The target was a flavodoxin family protein from Actinomycetota.

Target sequence: MRVLILYETRRGFTLTVARAIRDELQRRGILATTAPLRSVDDGTVVAADALIVGTWVKGAIVAGVGPALGVQEGIARLPSLEGKRAAVFCTCDVAPRNTLDVLAVWLRRRGAEVTVGETFKRRKSLRQVPRFVDVVLEAFARAQANA

Starting binder sequence: NNIVELGSSSYEVELEGGYKAKVYVHKYIDLEEGEDVVEAYVIYPDNPEVREDIKDFIEQIKDDIEDNGMEYEIERFEEDGLRVVFFRARKRLQ

Computed backbone of the complex, before any changes:
Amino acid sequence: MRVLILYETRRGFTLTVARAIRDELQRRGILATTAPLRSVDDGTVVAADALIVGTWVKGAIVAGVGPALGVQEGIARLPSLEGKRAAVFCTCDVAPRNTLDVLAVWLRRRGAEVTVGETFKRRKSLRQVPRFVDVVLEAFARAQANA
Amino acid sequence: NNIVELGSSSYEVELEGGYKAKVYVHKYIDLEEGEDVVEAYVIYPDNPEVREDIKDFIEQIKDDIEDNGMEYEIERFEEDGLRVVFFRARKRLQ
Repeated sequence: MRVLILYETRRGFTLTVARAIRDELQRRGILATTAPLRSVDDGTVVAADALIVGTWVKGAIVAGVGPALGVQEGIARLPSLEGKRAAVFCTCDVAPRNTLDVLAVWLRRRGAEVTVGETFKRRKSLRQVPRFVDVVLEAFARAQANA
Repeated sequence: NNIVELGSSSYEVELEGGYKAKVYVHKYIDLEEGEDVVEAYVIYPDNPEVREDIKDFIEQIKDDIEDNGMEYEIERFEEDGLRVVFFRARKRLQ
């Protein structure tokens, strides 16, 4: 199984979480790579069996809380995600609101089977990574068995 | 008389220890000054467990305001076990 982790980052925290997820997958013997959502090439996406997509959380009182600007269009520019399993994550200081649900809707519109999501708060995110990977791999295995 | 209300909303934010902050947002146009205005109240318990979360949330709010090209003022109040942070953000109409 080849896992591609796509991210949009503001100050590097989302990238840090993406790399921690990659390293944990690799420690478990799973082929995993990271790429920026905005610059990933189509061939890399097509070759992946599963995606993990992460964004920082924009907004609070002026803009609505949700995925970072540009993420919707970044997902829309991807090749078809039919036949791919997906998981989502977001990074925030405190208030993620419905960011994961919105991100999942966009990926499902491209054909992905979005299974699970997790919020990483800046002060706690790395401690959550092994558990998140457990949940993701269990969900991906379940989705594959039902295909 | 010189205000055009654009809407009000509210939401809750989960904090450490099972506490919650309440966020109230009011948006309007100030016709006299020719500005878009966003005012917000963040209301939370005066409890040490939530202080770092609130500090982080204030930074999220500041980022949001700045990302939208607005300038802002911030005021803080305390009353009867509750703390309030008030924001007023403004941007001139184009």

All structures and binding changes described here were predicted by computer, not measured.

The first mutant had aspartate in place of Glu52 and methionine in place of Ile61, both on the binder's first helix. Glu52 had rested against target Arg123, and the binder's Ile61 against target Ala60 and Ile61. Predicted affinity was about level, so the parent stayed. Both new side chains kept the same partners, suggesting some latitude in their shape.

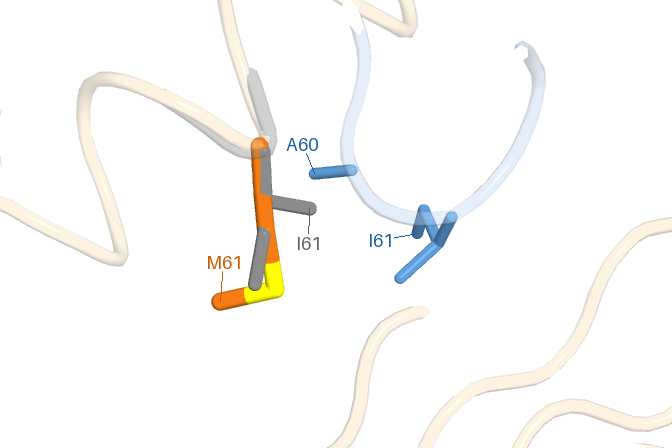
Methionine in place of binder Ile61 beside target Ala60 and Ile61, with the old side chain gray, the new one orange and the target's residues blue. These views use one predicted model apiece and draw its polar contacts as dashes; some don't hold up in repeat predictions, and the text doesn't count them.

The second mutant put serine in place of Ala40, a strand residue touching target Ile61, and methionine in place of helix residue Asp56, which met target Asp93 and formed a salt bridge with Arg123. It ranked alongside the parent for predicted binding and was not kept. Ser40 held its contact. Met56 gave up the salt bridge, but binder Glu16 formed one with Arg123, perhaps compensating.

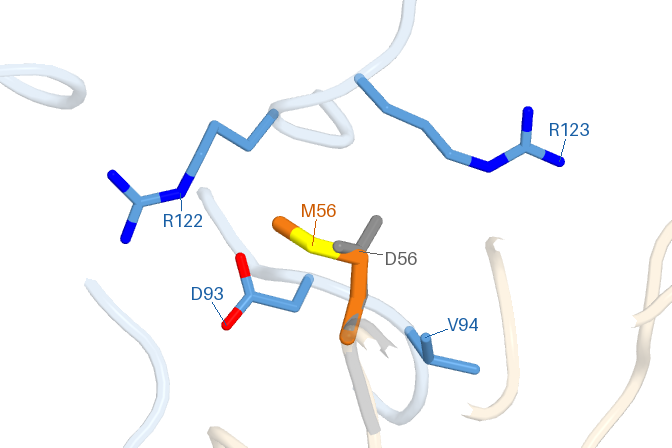
Methionine in place of Asp56, near target Asp93 and Arg123.

Next came threonine in place of that same Asp56, with aspartate in place of Glu14, which grazed target Val94 and Lys121 from the first strand. Modelled binding came out weaker than the parent's. Asp14 remained peripheral, while Thr56 touched target Asp93 and Arg123 but could form no salt bridge. No replacement bridge appeared, and binder Gln60 lost its hydrogen bond to the backbone of target Ala95; either loss may have mattered.

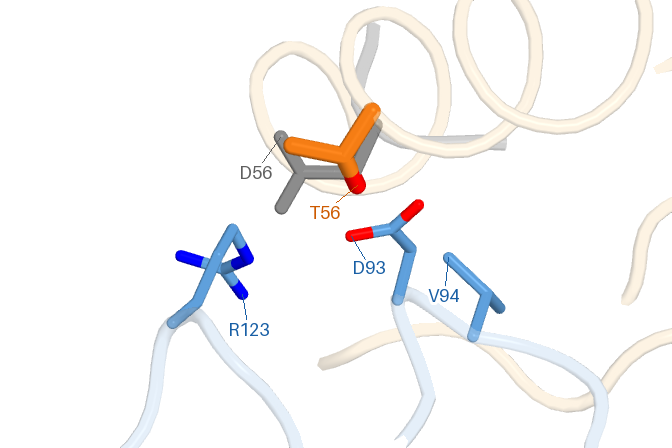
Threonine in place of Asp56, with target Asp93, Val94 and Arg123.

The fourth mutant had valine in place of binder Ile61, next to target Ala60 and Ile61, and lysine in place of Glu79, a strand residue without steady target contact. It was predicted to bind more strongly and became the parent. Val61 kept both partners, Lys79 stayed clear of the interface, and binder Phe57 now reached target Ala60. The smaller valine may have let the helix settle closer, though a contribution from the charge reversal could not be excluded.

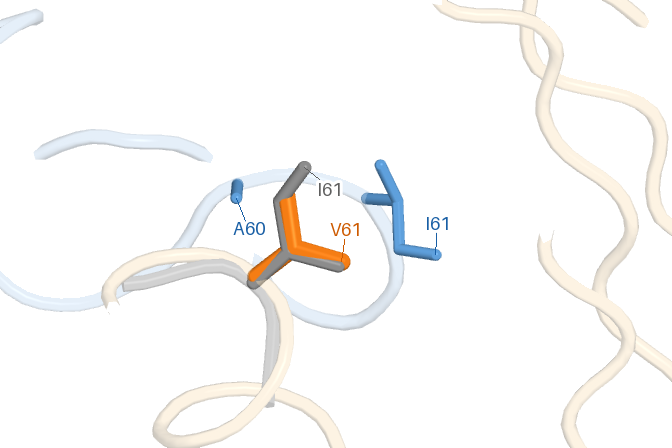
Valine in place of binder Ile61, beside target Ala60 and Ile61.

The fifth put methionine in place of Asp53, which only brushed target Val94, and glycine in place of Phe57, which lay against target Ala60, Val94 and Ala95. The result was a large loss of predicted affinity, with no reliable placement of the binder. Glycine removed a ring spanning nonpolar residues from two target loops and tends to destabilize helices, making it the likelier culprit.

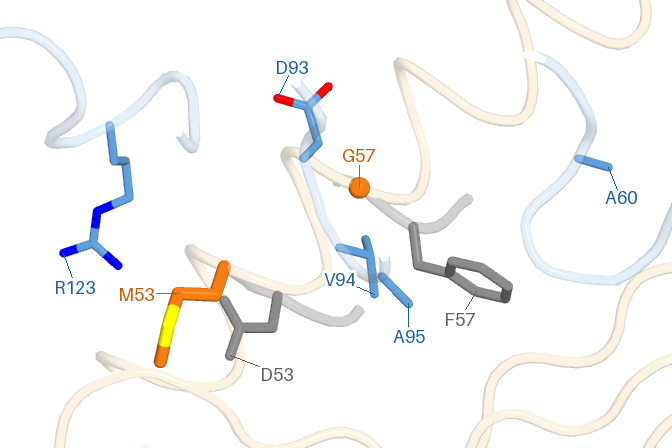
Glycine in place of Phe57 and methionine in place of Asp53, near target Ala60, Val94 and Ala95.

Further along the helix, the sixth tried asparagine in place of Asp64 and leucine in place of Ile65. Asp64 had hydrogen-bonded to the target backbone from Ala60 through Ala63, and Ile65 had touched target Ile61. Against the parent, this mutant ranked far lower for computed binding. Leu65 kept its contact, but Asn64 lost the bond to Ala63, and binder Phe57 slipped off target Ala60. A run of backbone NH groups suits a charged carboxylate, which a neutral amide probably imitated poorly.

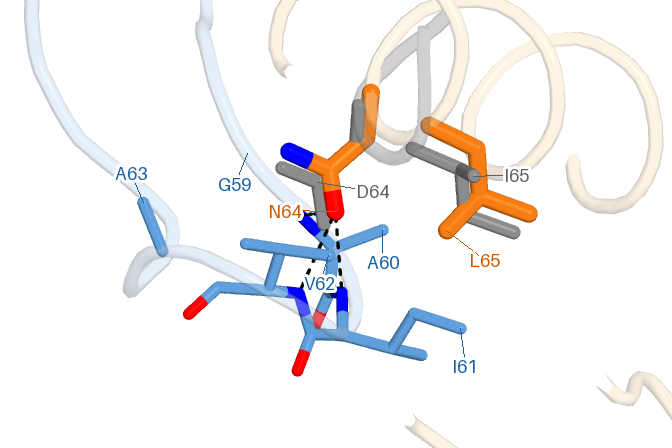
Asparagine in place of Asp64 and leucine in place of Ile65, along target Gly59 to Ala63.

The seventh had isoleucine in place of strand residue Val38 and leucine in place of helix residue Asn68, which had contacted target Ile61 and Val62, respectively. Predicted binding came out far weaker, and the complex could not be modelled with confidence. Crowding around that target loop was possible, but the contacts offered no explanation.

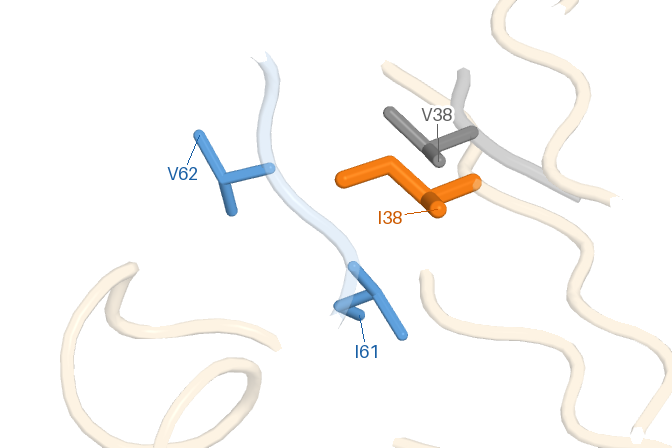
Isoleucine in place of Val38, near target Ile61 and Val62.

The eighth altered the binder's fifth strand, with tyrosine in place of Phe87, which skimmed target Ile61, and isoleucine in place of Ala89, which had no steady partner. This binder was expected to bind more strongly and took over as parent. Tyr87 leaned on target Ile61, and Ile89 reached both Ile61 and Val62. Binder Val38 and Ile65 lost touch with target Ile61, while Asp53 gained contact with target Val94. Together, the larger side chains seemed to enclose the loop's hydrophobic tip better.

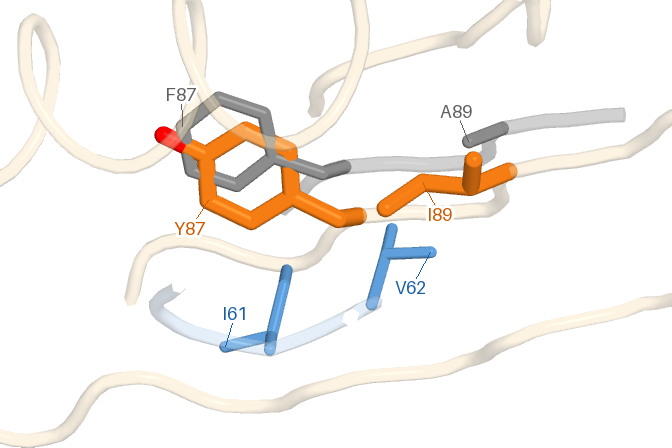
Isoleucine in place of Ala89 and tyrosine in place of Phe87, beside target Ile61 and Val62.

The ninth carried tryptophan in place of Glu52, by now only loosely touching target Arg123, and lysine in place of Gln60, which hydrogen-bonded to the backbone of target Gly59 and Ala95. Predicted affinity fell steeply, and no dependable binding arrangement emerged. Glutamine's amide can both donate and accept hydrogen bonds, so lysine may have failed to link the two loops, although the bulky tryptophan could have shared the blame.

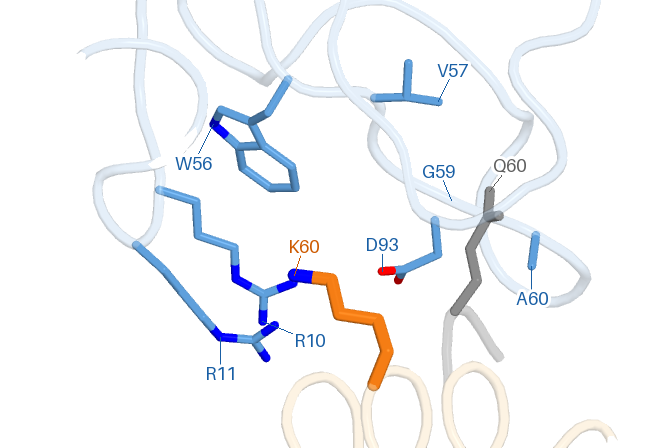
Lysine in place of Gln60, laid onto the parent's pose, near target Gly59, Ala60 and Asp93.

The tenth had isoleucine in place of Val25, a strand residue against target Ile61, and histidine in place of helix residue Glu59, at the fringe of target Asp93. It ranked far above the parent for predicted binding and replaced it. His59 lay against Asp93 and hydrogen-bonded to it, so an acid facing an acid had given way to a plausible partner. Ile25 kept its contact with target Ile61, which binder Ile89 relinquished, and binder Tyr11 sat more closely on target Ala60. Both changes may have helped.

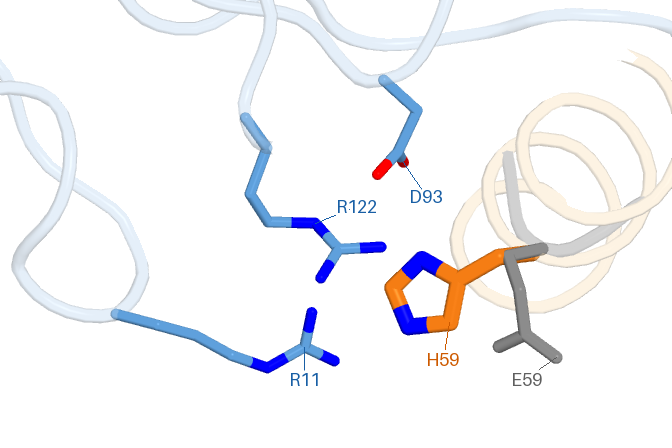
Histidine in place of Glu59, with target Arg11, Asp93 and Arg122.

The eleventh put tryptophan in place of Asp53, which contacted target Val94, and phenylalanine in place of Gln60, now bonded to the backbone of target Gly59, Val94 and Ala95. Computed binding came out much weaker than the parent's. Trp53 made only glancing contact. Phe60 touched several target residues, including Trp56 and Lys58, but made no hydrogen bonds, and binder Val13, Asp56 and Phe57 each lost a contact with target Val94 or Ala95. As with lysine, losing the amide may have loosened the hold on that loop.

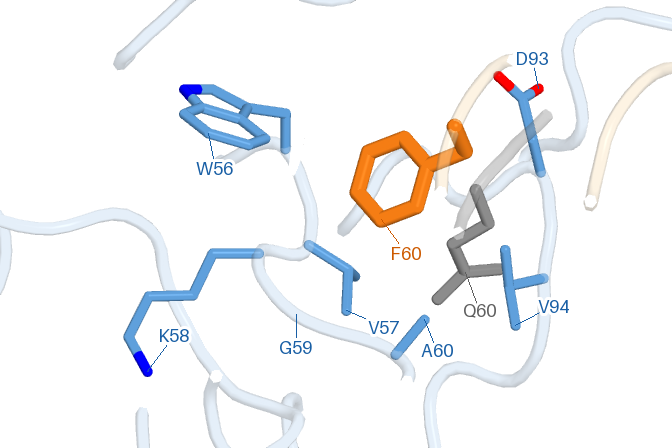
Phenylalanine in place of Gln60, among target Trp56, Lys58, Gly59, Ala60 and Val94.

The twelfth had tyrosine in place of Asp63, which formed salt bridges with target Arg10 and Arg11 despite lying near Asp93, and glutamine in place of Asp64, the anchor for the backbone of target Ala60 to Ala63. The mutant was predicted to bind far more weakly, and its position on the target was uncertain. Removing both carboxylates presumably sacrificed charge pairing and backbone recognition at once.

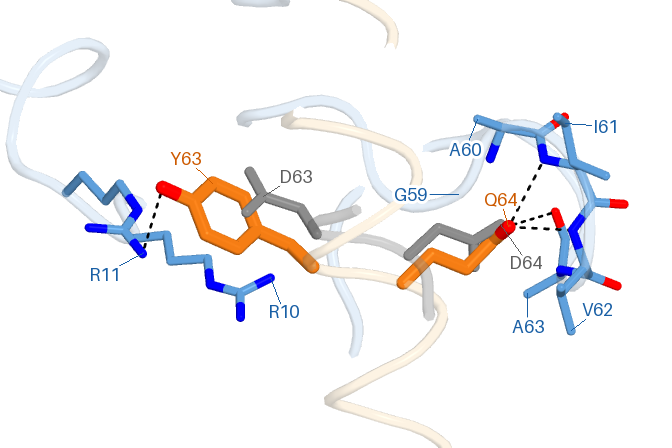
Glutamine in place of Asp64 and tyrosine in place of Asp63, near target Arg10, Arg11 and Gly59 to Ala63.

The thirteenth put glycine in place of Asp63, the partner of those two arginines, and leucine in place of Lys27, which reached from the second strand to bond with the backbone of target Val62. Predicted affinity dropped sharply, again without a trustworthy model of the complex. Neither replacement could supply the original polar interaction, and glycine may also have weakened the helix.

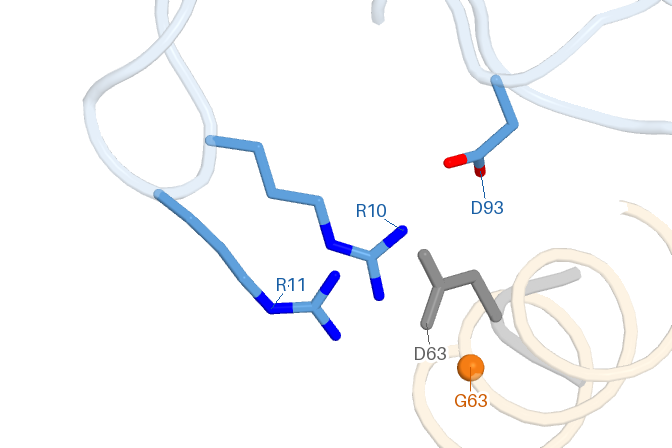
Glycine in place of Asp63, laid onto the parent's pose, with target Arg10, Arg11 and Asp93.

The fourteenth had tyrosine in place of Asp53, next to target Val94, and arginine in place of Asp56, which touched target Asp93 and Val94 and paired with Arg123. It ranked far below the parent for modelled binding. Tyr53 still met Val94, but Arg56 set a positive charge beside Arg123. The bond from binder His59 to target Asp93 vanished, as did the salt bridge from binder Glu16 to target Lys124. Repulsion probably disturbed this edge of the interface, where neutral methionine had been tolerated.

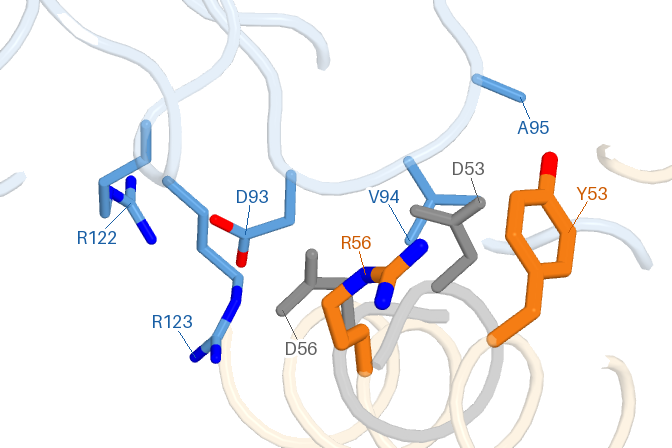
Arginine in place of Asp56 and tyrosine in place of Asp53, near target Asp93, Val94 and Arg123.

The fifteenth put phenylalanine in place of Asp36, a strand residue with no steady target contact, and glutamate in place of His59, the hydrogen-bond partner of target Asp93. Predicted binding came out weaker, and the parent stood. Phe36 stayed out of the interface, while Glu59 lost the bond and scarcely met Asp93. This reversal supported a role for histidine in the earlier gain, though Phe36 might have acted indirectly.

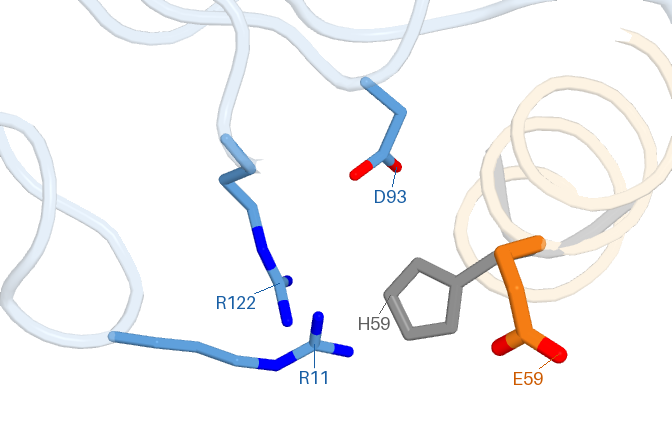
Glutamate in place of His59, with target Arg11, Asp93 and Arg122.

The best design was therefore the tenth mutant, carrying Ile25, His59, Val61, Lys79, Tyr87 and Ile89. Its interface was modelled confidently, and its predicted binding was far stronger than that of the starting design.

Final binder sequence: NNIVELGSSSYEVELEGGYKAKVYIHKYIDLEEGEDVVEAYVIYPDNPEVREDIKDFIHQVKDDIEDNGMEYEIERFEKDGLRVVFYRIRKRLQ

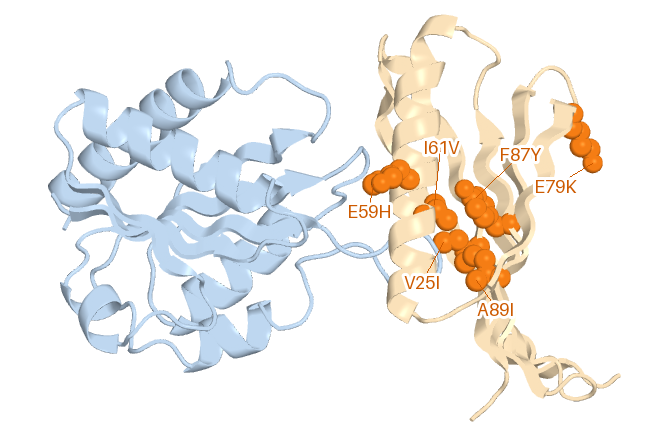
The whole final complex, with the target pale blue, the binder pale orange and the side chains that differ from the start as orange spheres.

Overall, the predictions favored a binder that surrounded target Ile61 and Val62 with mostly nonpolar side chains, including Ile25, Val61, Tyr87 and Ile89, and laid Phe57 across target Ala60, Val94 and Ala95. They favored specific polar partners for the target's loop backbone: a carboxylate at binder position 64, glutamine at 60 and lysine at 27. Around these, the preferred binder offered Asp63 to target Arg10 and Arg11, Asp56 to Arg123, and histidine rather than an acid to Asp93. Because changes came in pairs, individual assignments remained inferences, but the predictions argued against glycine in the binding helix, a positive charge facing target Arg123, and trading backbone hydrogen bonds for hydrophobic bulk.